# Reading a nanobody interface, mutation by mutation

The target is an ABM domain-containing protein from Alphaproteobacteria, and the binder is a 123-residue nanobody. All structures and binding outcomes here are computed predictions, with no measured affinities behind them.

Target sequence: MARVQSIARFKIHPGKTEEFKRLSANCMALAKANDTGTIRYDIFMNDDETEALVYEEFESSEAALIHFGNMGENAAAIFNIVDMEGETWGEPTGEHRKSLEEHGVKGLKPFMRFSE

Starting design: QVQLVESGGGLAKPGGSLRLSCVATGTNSIILNMGWYRQAPGKDRELVAEINIGGKTNYADSVKGRFTISRDDAKNAVYLQMSDLKSEDTAVYYCNILVMGSEGGKMQMALYWGQGTRVTVSS

In silico complex, binder last:
Amino acid sequence: MARVQSIARFKIHPGKTEEFKRLSANCMALAKANDTGTIRYDIFMNDDETEALVYEEFESSEAALIHFGNMGENAAAIFNIVDMEGETWGEPTGEHRKSLEEHGVKGLKPFMRFSE
Amino acid sequence: QVQLVESGGGLAKPGGSLRLSCVATGTNSIILNMGWYRQAPGKDRELVAEINIGGKTNYADSVKGRFTISRDDAKNAVYLQMSDLKSEDTAVYYCNILVMGSEGGKMQMALYWGQGTRVTVSS
């Protein structure tokens, strides 16, 4: 299975930090209960809690898409209260890879890894 | 623009069957989840069934064993086969989809809803 990694950087809209935390906790709980093939799903915040970074790693593109779906409407609601920038790299496959290619997104392939 | 068109609703008798269809148009983005919800007069909208991109299904307890959800990704369609209908199944049925894609160079996730199709079960 080809691993996929992503980073999402969120700038939280003014006054929305507590809502962001609640939605993120819901997403985390749903992921813990229902994900298959998620290697890492970590959420970090800056000191004044106006920005967040989400790091994700999956065993495959299929695992990534299942993860995104498991978060459901909570993830969609997060996009209404943030400005987001993100990157995806590794070895995307299937519909995930085709979507990236159709939108002109060039993938970054693995070159060297410290572990495995 | 993304549009969801439901069809297949109508009048049924108790014990009868109906098949609901929902087709999404206007998107080349990945459809992660597809689902059916219902809302009876004076009640909150509730989940009926959902199916993820991997084919895993989830059903409300009230419909387990009677309803079957399926999806056809080539047509961007989701179906709900309703059997052994009961009067308490009377509601407006809405499909929804969760979409992931890029909008203006940014990753986006969005939930879209159909306008609904009415199902009436009465003697």

Numbering is sequential along each chain, not by an antibody scheme. Residues belong to the binder unless labelled as the target's.

The starting design sits mainly against target helices. In CDR1, I30 touches target L65 and S99, L32 covers target L65, F68 and G69, and N33 hydrogen-bonds to the backbone of target G69. In CDR2, I53 meets target L65 and I66. CDR3 places L98 over target G69 and G72, M100 against target F68, M107 against target M84, and M109 among target F68, A75 and F79.

Each design is made from and compared with the incumbent, the best design so far.

## 1. L98→P

L98 lies over target G69 and G72. Applied to the incumbent, L98→P is predicted to disfavor binding strongly. The model cannot place the binder reliably. Proline probably constrains the base of CDR3 while removing leucine's reach.

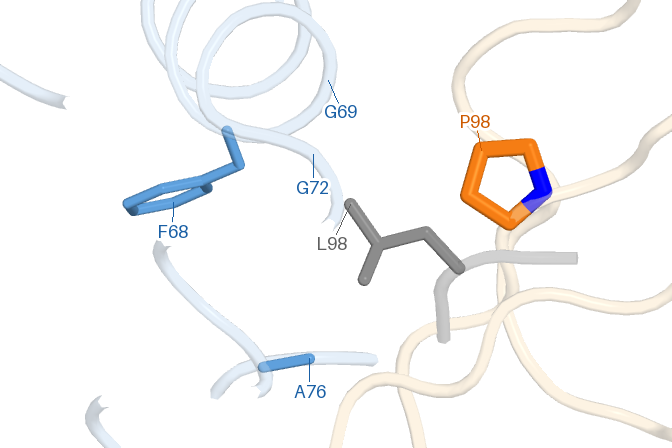
L98→P near target F68, G69, G72 and A76, with the old side chain gray, the new one orange and target residues blue. These views use one predicted model apiece and draw its polar contacts as dashes; a bond that most other predictions lack is treated as absent in the text.

## 2. I30→E

I30 touches target L65 and S99. I30→E leaves the modelled hold on the target much looser. No dependable pose emerges; a carboxylate plausibly suits neither the hydrophobic target L65 nor the nearby acidic target E95.

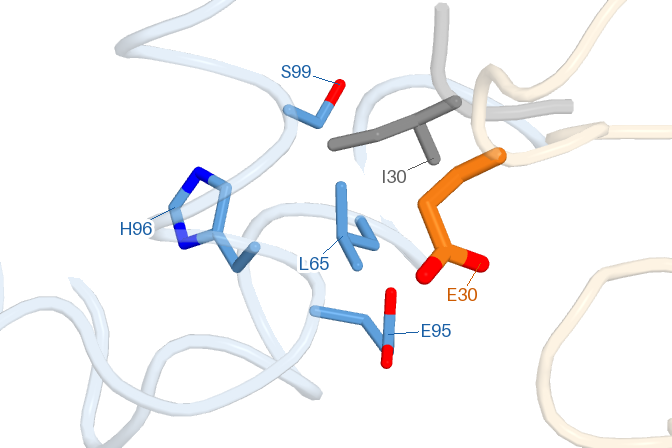
I30→E near target L65, E95, H96 and S99.

## 3. I53→M and L98→I

I53 meets target L65 and I66, while L98 covers target G69 and G72. The predicted effect of mutating both is a looser hold. The pose is uncertain. Both side chains remain hydrophobic, so shape may matter, but neither mutation can be blamed individually.

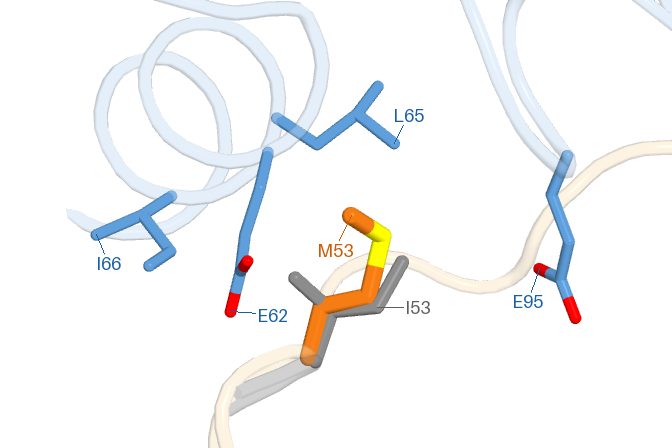
I53→M, laid onto the earlier design's pose, near target E62, L65, I66 and E95.

## 4. M100→F and M109→Y

Both methionines touch target F68, and M109 also reaches target A75 and F79. These mutations leave predicted affinity about the same, and the incumbent stays. Both rings keep the old contacts; Y109 adds target A76 and a hydrogen bond to the backbone of target F68. This hydrophobic patch apparently accepts aromatics without rewarding them.

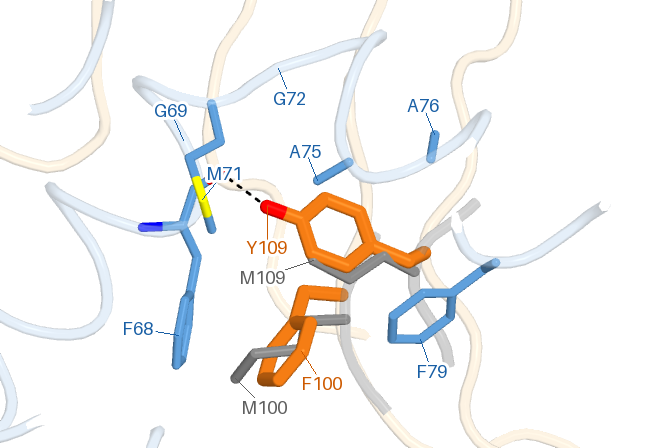
M100→F and M109→Y near target F68, A75, A76 and F79.

## 5. L32→R

L32 rests against target L65, F68 and G69. In predicted binding, L32→R makes the design far inferior to the incumbent. Its placement becomes unreliable, presumably because a long, charged side chain is costly to bury on this nonpolar surface.

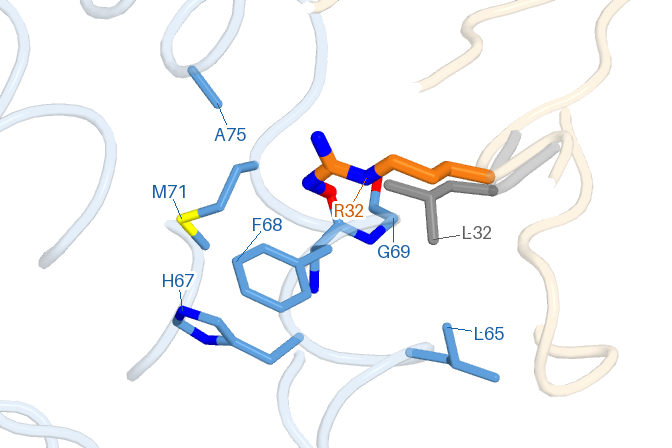
L32→R near target L65, F68 and G69.

## 6. G104→N and A110→I

G104 has no persistent target contact, and A110 only grazes target A76. Together the mutations are predicted to favor binding, and this design becomes the incumbent.

Neither new side chain steadily touches the target. Elsewhere, M107 gains target L100 and L111 gains target E73, while L32's contact and N33's hydrogen bond with target G69 disappear. CDR3 may be settling differently, though the two mutations' contributions cannot be separated.

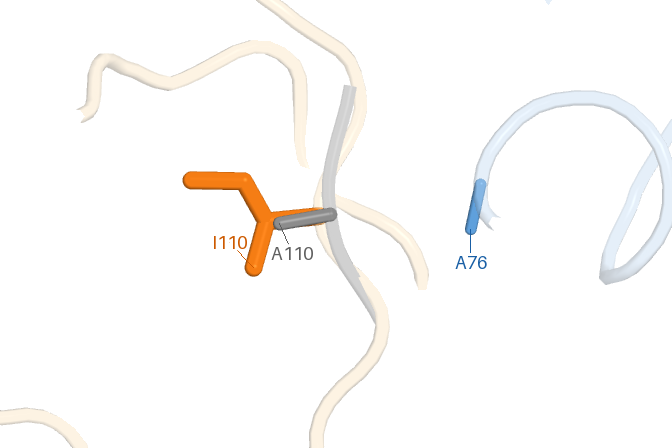
A110→I near target A76.

## 7. K106→P

K106 brushes target M84. K106→P leaves the computed hold essentially as it was, so it is not kept. P106 grazes target H103, S102 trades packing against that histidine for a backbone hydrogen bond, L32 regains target G69, and M109 loses target A75. These shifts seem to cancel.

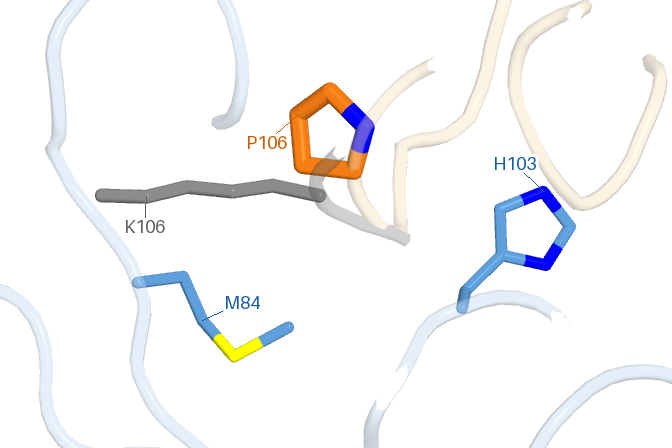
K106→P near target M84 and H103.

## 8. L98→M

In the incumbent, L98 rests on target G72. With methionine here, the predicted hold is looser. M98 touches the same glycine, so the contacts do not explain the loss. Leucine's particular shape may suit the flat patch that glycine leaves on a helix.

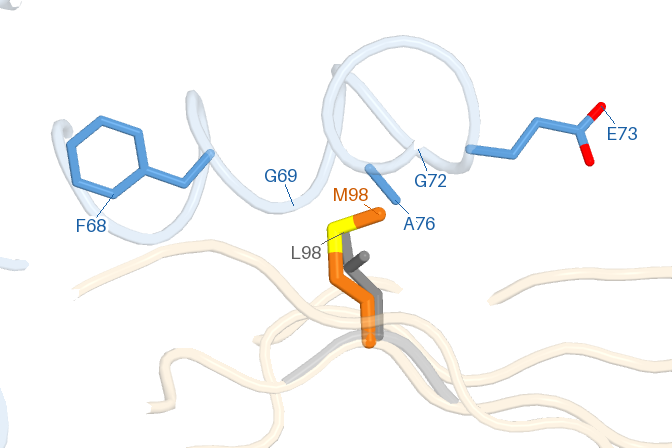
L98→M near target G69, G72 and E73.

## 9. N52→S and I53→Y

N52 hydrogen-bonds to target N70, and I53 lies against target L65 and I66. The pair barely alters predicted affinity and is not carried forward. S52 loses the bond, only skimming target G69 and N70, while Y53 keeps both hydrophobic contacts and hydrogen-bonds to target E95. A gain may be offsetting a loss.

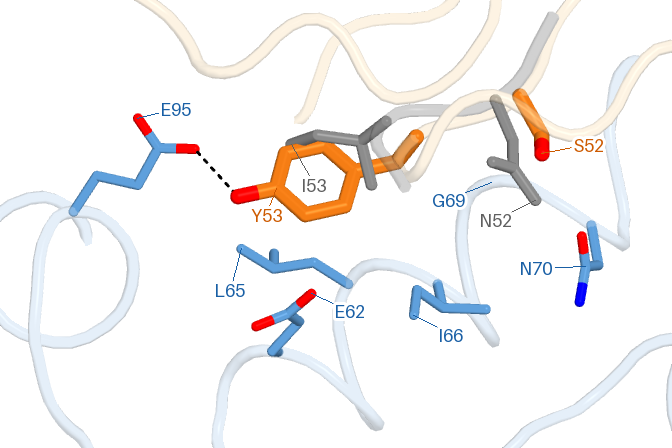
N52→S and I53→Y near target L65, I66, N70 and E95.

## 10. L111→S

L111 leans on target E73. In the model, L111→S binds on par with the incumbent, which stays. Serine only brushes target E73 and A76, but W113 now contacts that glutamate, perhaps compensating.

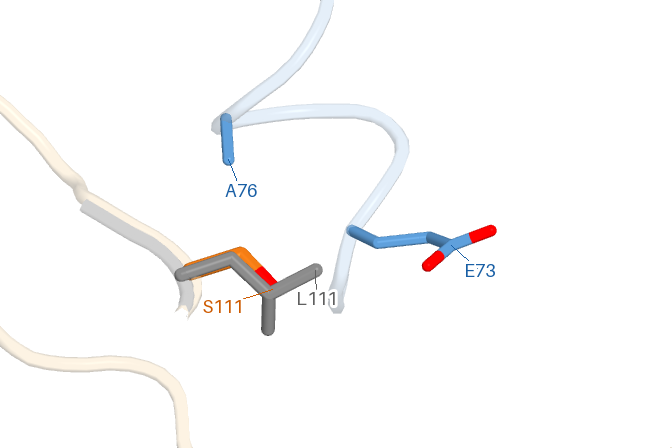
L111→S near target E73 and A76.

## 11. I53→L

I53 spans target L65 and I66. Applied to the incumbent, I53→L is predicted to disfavor binding. Leucine keeps target L65 but loses target I66, although K56 gains contact with target N34. Covering both hydrophobic residues, as isoleucine and tyrosine do, seems to matter.

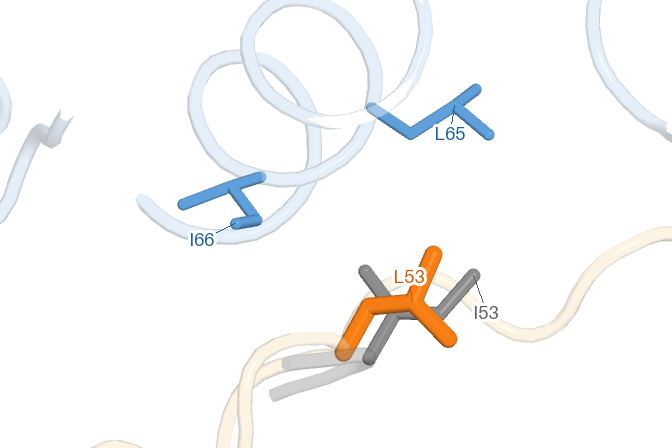
I53→L near target L65 and I66.

## 12. Q108→R

Q108 lies against target F79. Q108→R leaves the predicted hold tighter, making this the new incumbent. Arginine keeps that contact and adds hydrogen bonds to target N80 and the backbone of target A76. Its long stem likely covers the ring while its guanidinium tip reaches the polar groups beyond.

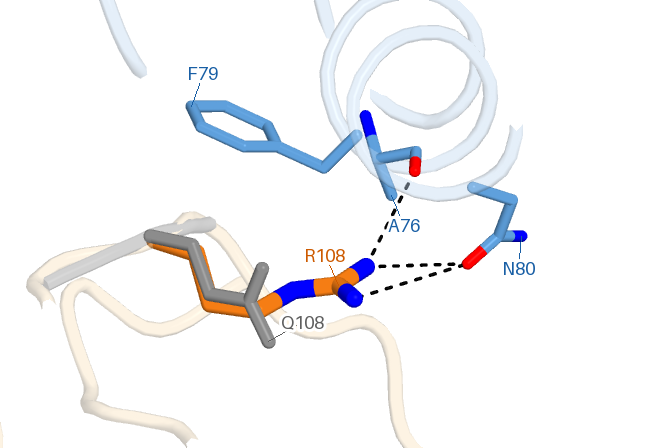
Q108→R near target A76, F79 and N80.

## 13. G101→S

G101 makes a backbone hydrogen bond to target H103. With serine here, the modelled hold is much looser. S101 merely grazes the histidine. K56 also loses its bond to target N34, R108 its bond to target A76, and M107 its contact with target L100. The loop probably needs glycine's small size or backbone freedom.

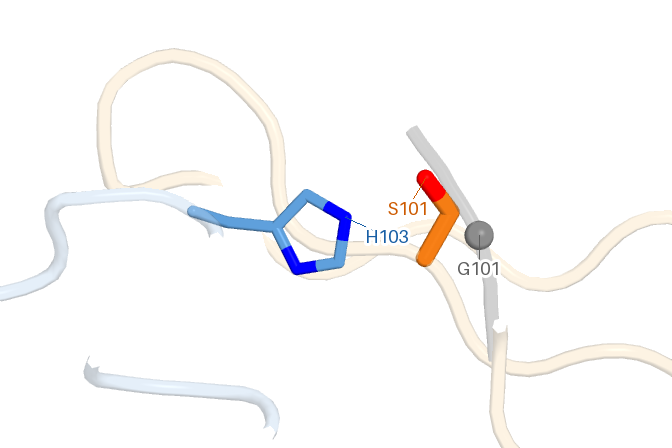
G101→S near target H103.

## 14. I30→V and N58→I

I30 now touches target L65 and E95, and N58 skims target N34. Together these mutations decrease predicted affinity. Both positions keep their partners and S102 gains a hydrogen bond to target H103, so the contacts offer no explanation. Valine may fill the space less well, but N58→I could also be responsible.

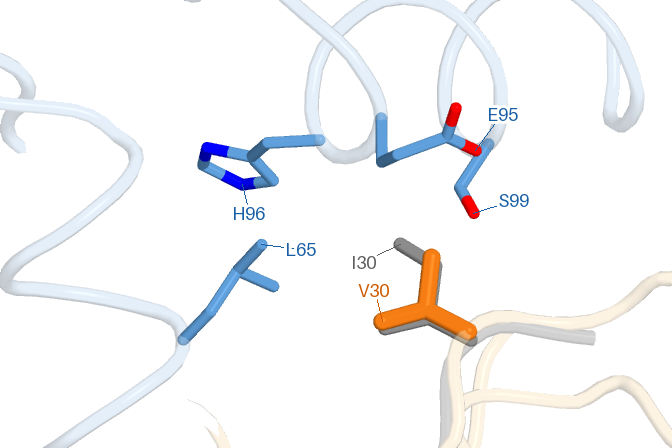
I30→V near target L65, E95, H96 and S99.

## 15. I30→K and R108→T

I30 contacts target L65 and E95; R108 covers target F79 and bonds to target A76 and N80. In predicted binding, the double mutant is far inferior to the incumbent.

K30 keeps only target E95, and T108 only target F79. M100 shifts from target L65 to H103, and M107 from target L100 to M84. Lost hydrophobic cover and lost hydrogen bonds could both contribute.

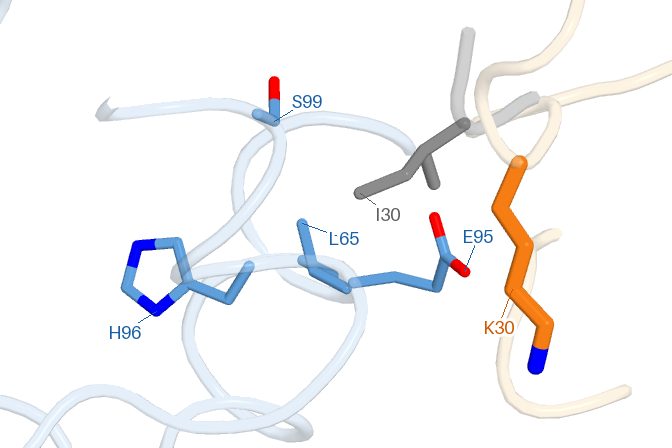
I30→K near target L65, E95, H96 and S99.

## 16. R108→Y

R108 lies along target F79, bonding to target A76 and N80. R108→Y is predicted to disfavor binding strongly. Tyrosine makes neither bond and scarcely reaches target F79. L32 regains target G69, but N52 loses its bond to target N70, and M107 leaves target L100. A rigid ring apparently cannot reproduce arginine's flexible reach.

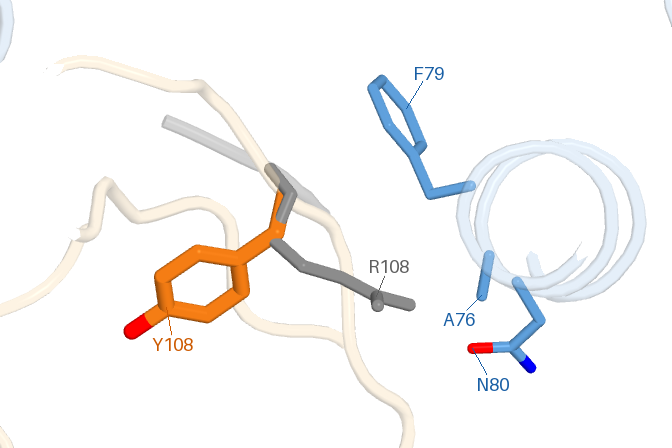
R108→Y near target A76, F79 and N80.

## What this target wants

The best design overall is design 12, carrying G104→N, Q108→R and A110→I. It is predicted to bind far better than the starting design, with moderate confidence in its modelled interface.

Final sequence: QVQLVESGGGLAKPGGSLRLSCVATGTNSIILNMGWYRQAPGKDRELVAEINIGGKTNYADSVKGRFTISRDDAKNAVYLQMSDLKSEDTAVYYCNILVMGSENGKMRMILYWGQGTRVTVSS

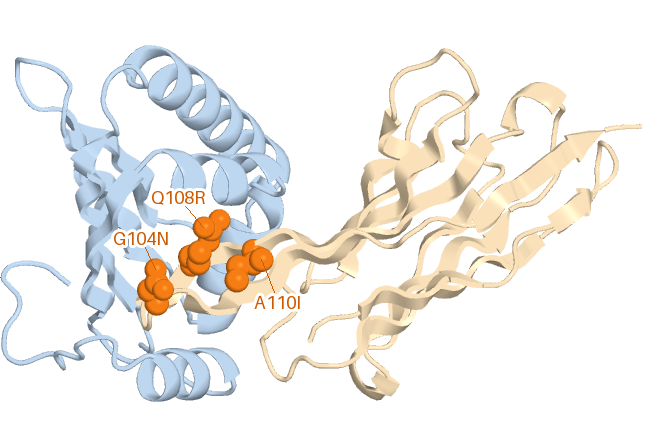
The final complex, with the target pale blue, the binder pale orange and side chains that differ from the start as orange spheres.

The predictions favor well-fitted hydrophobic side chains along the target helix spanning L65 to G72: isoleucine at binder positions 30 and 53, and leucine at 32 and 98. Methionines at 100 and 109 cover target F68, where a pair of aromatics does about as well.

Around this core, they favor arginine at 108 for target A76, F79 and N80, and glycine at 101 beside target H103. N104 and I110 help as a pair, apparently indirectly. M107 against target L100 and the hydrogen bonds from N52 and K56 to target N70 and N34 extend the modelled interface, though their separate value is untested. Positions 106 and 111 tolerate the substitutions tried.

The predictions argue against charge at 30 or 32, proline at 98, serine at 101 and tyrosine at 108. Even conservative swaps, such as leucine at 53 or methionine at 98, weaken predicted binding, suggesting that shape matters here as well as hydrophobicity.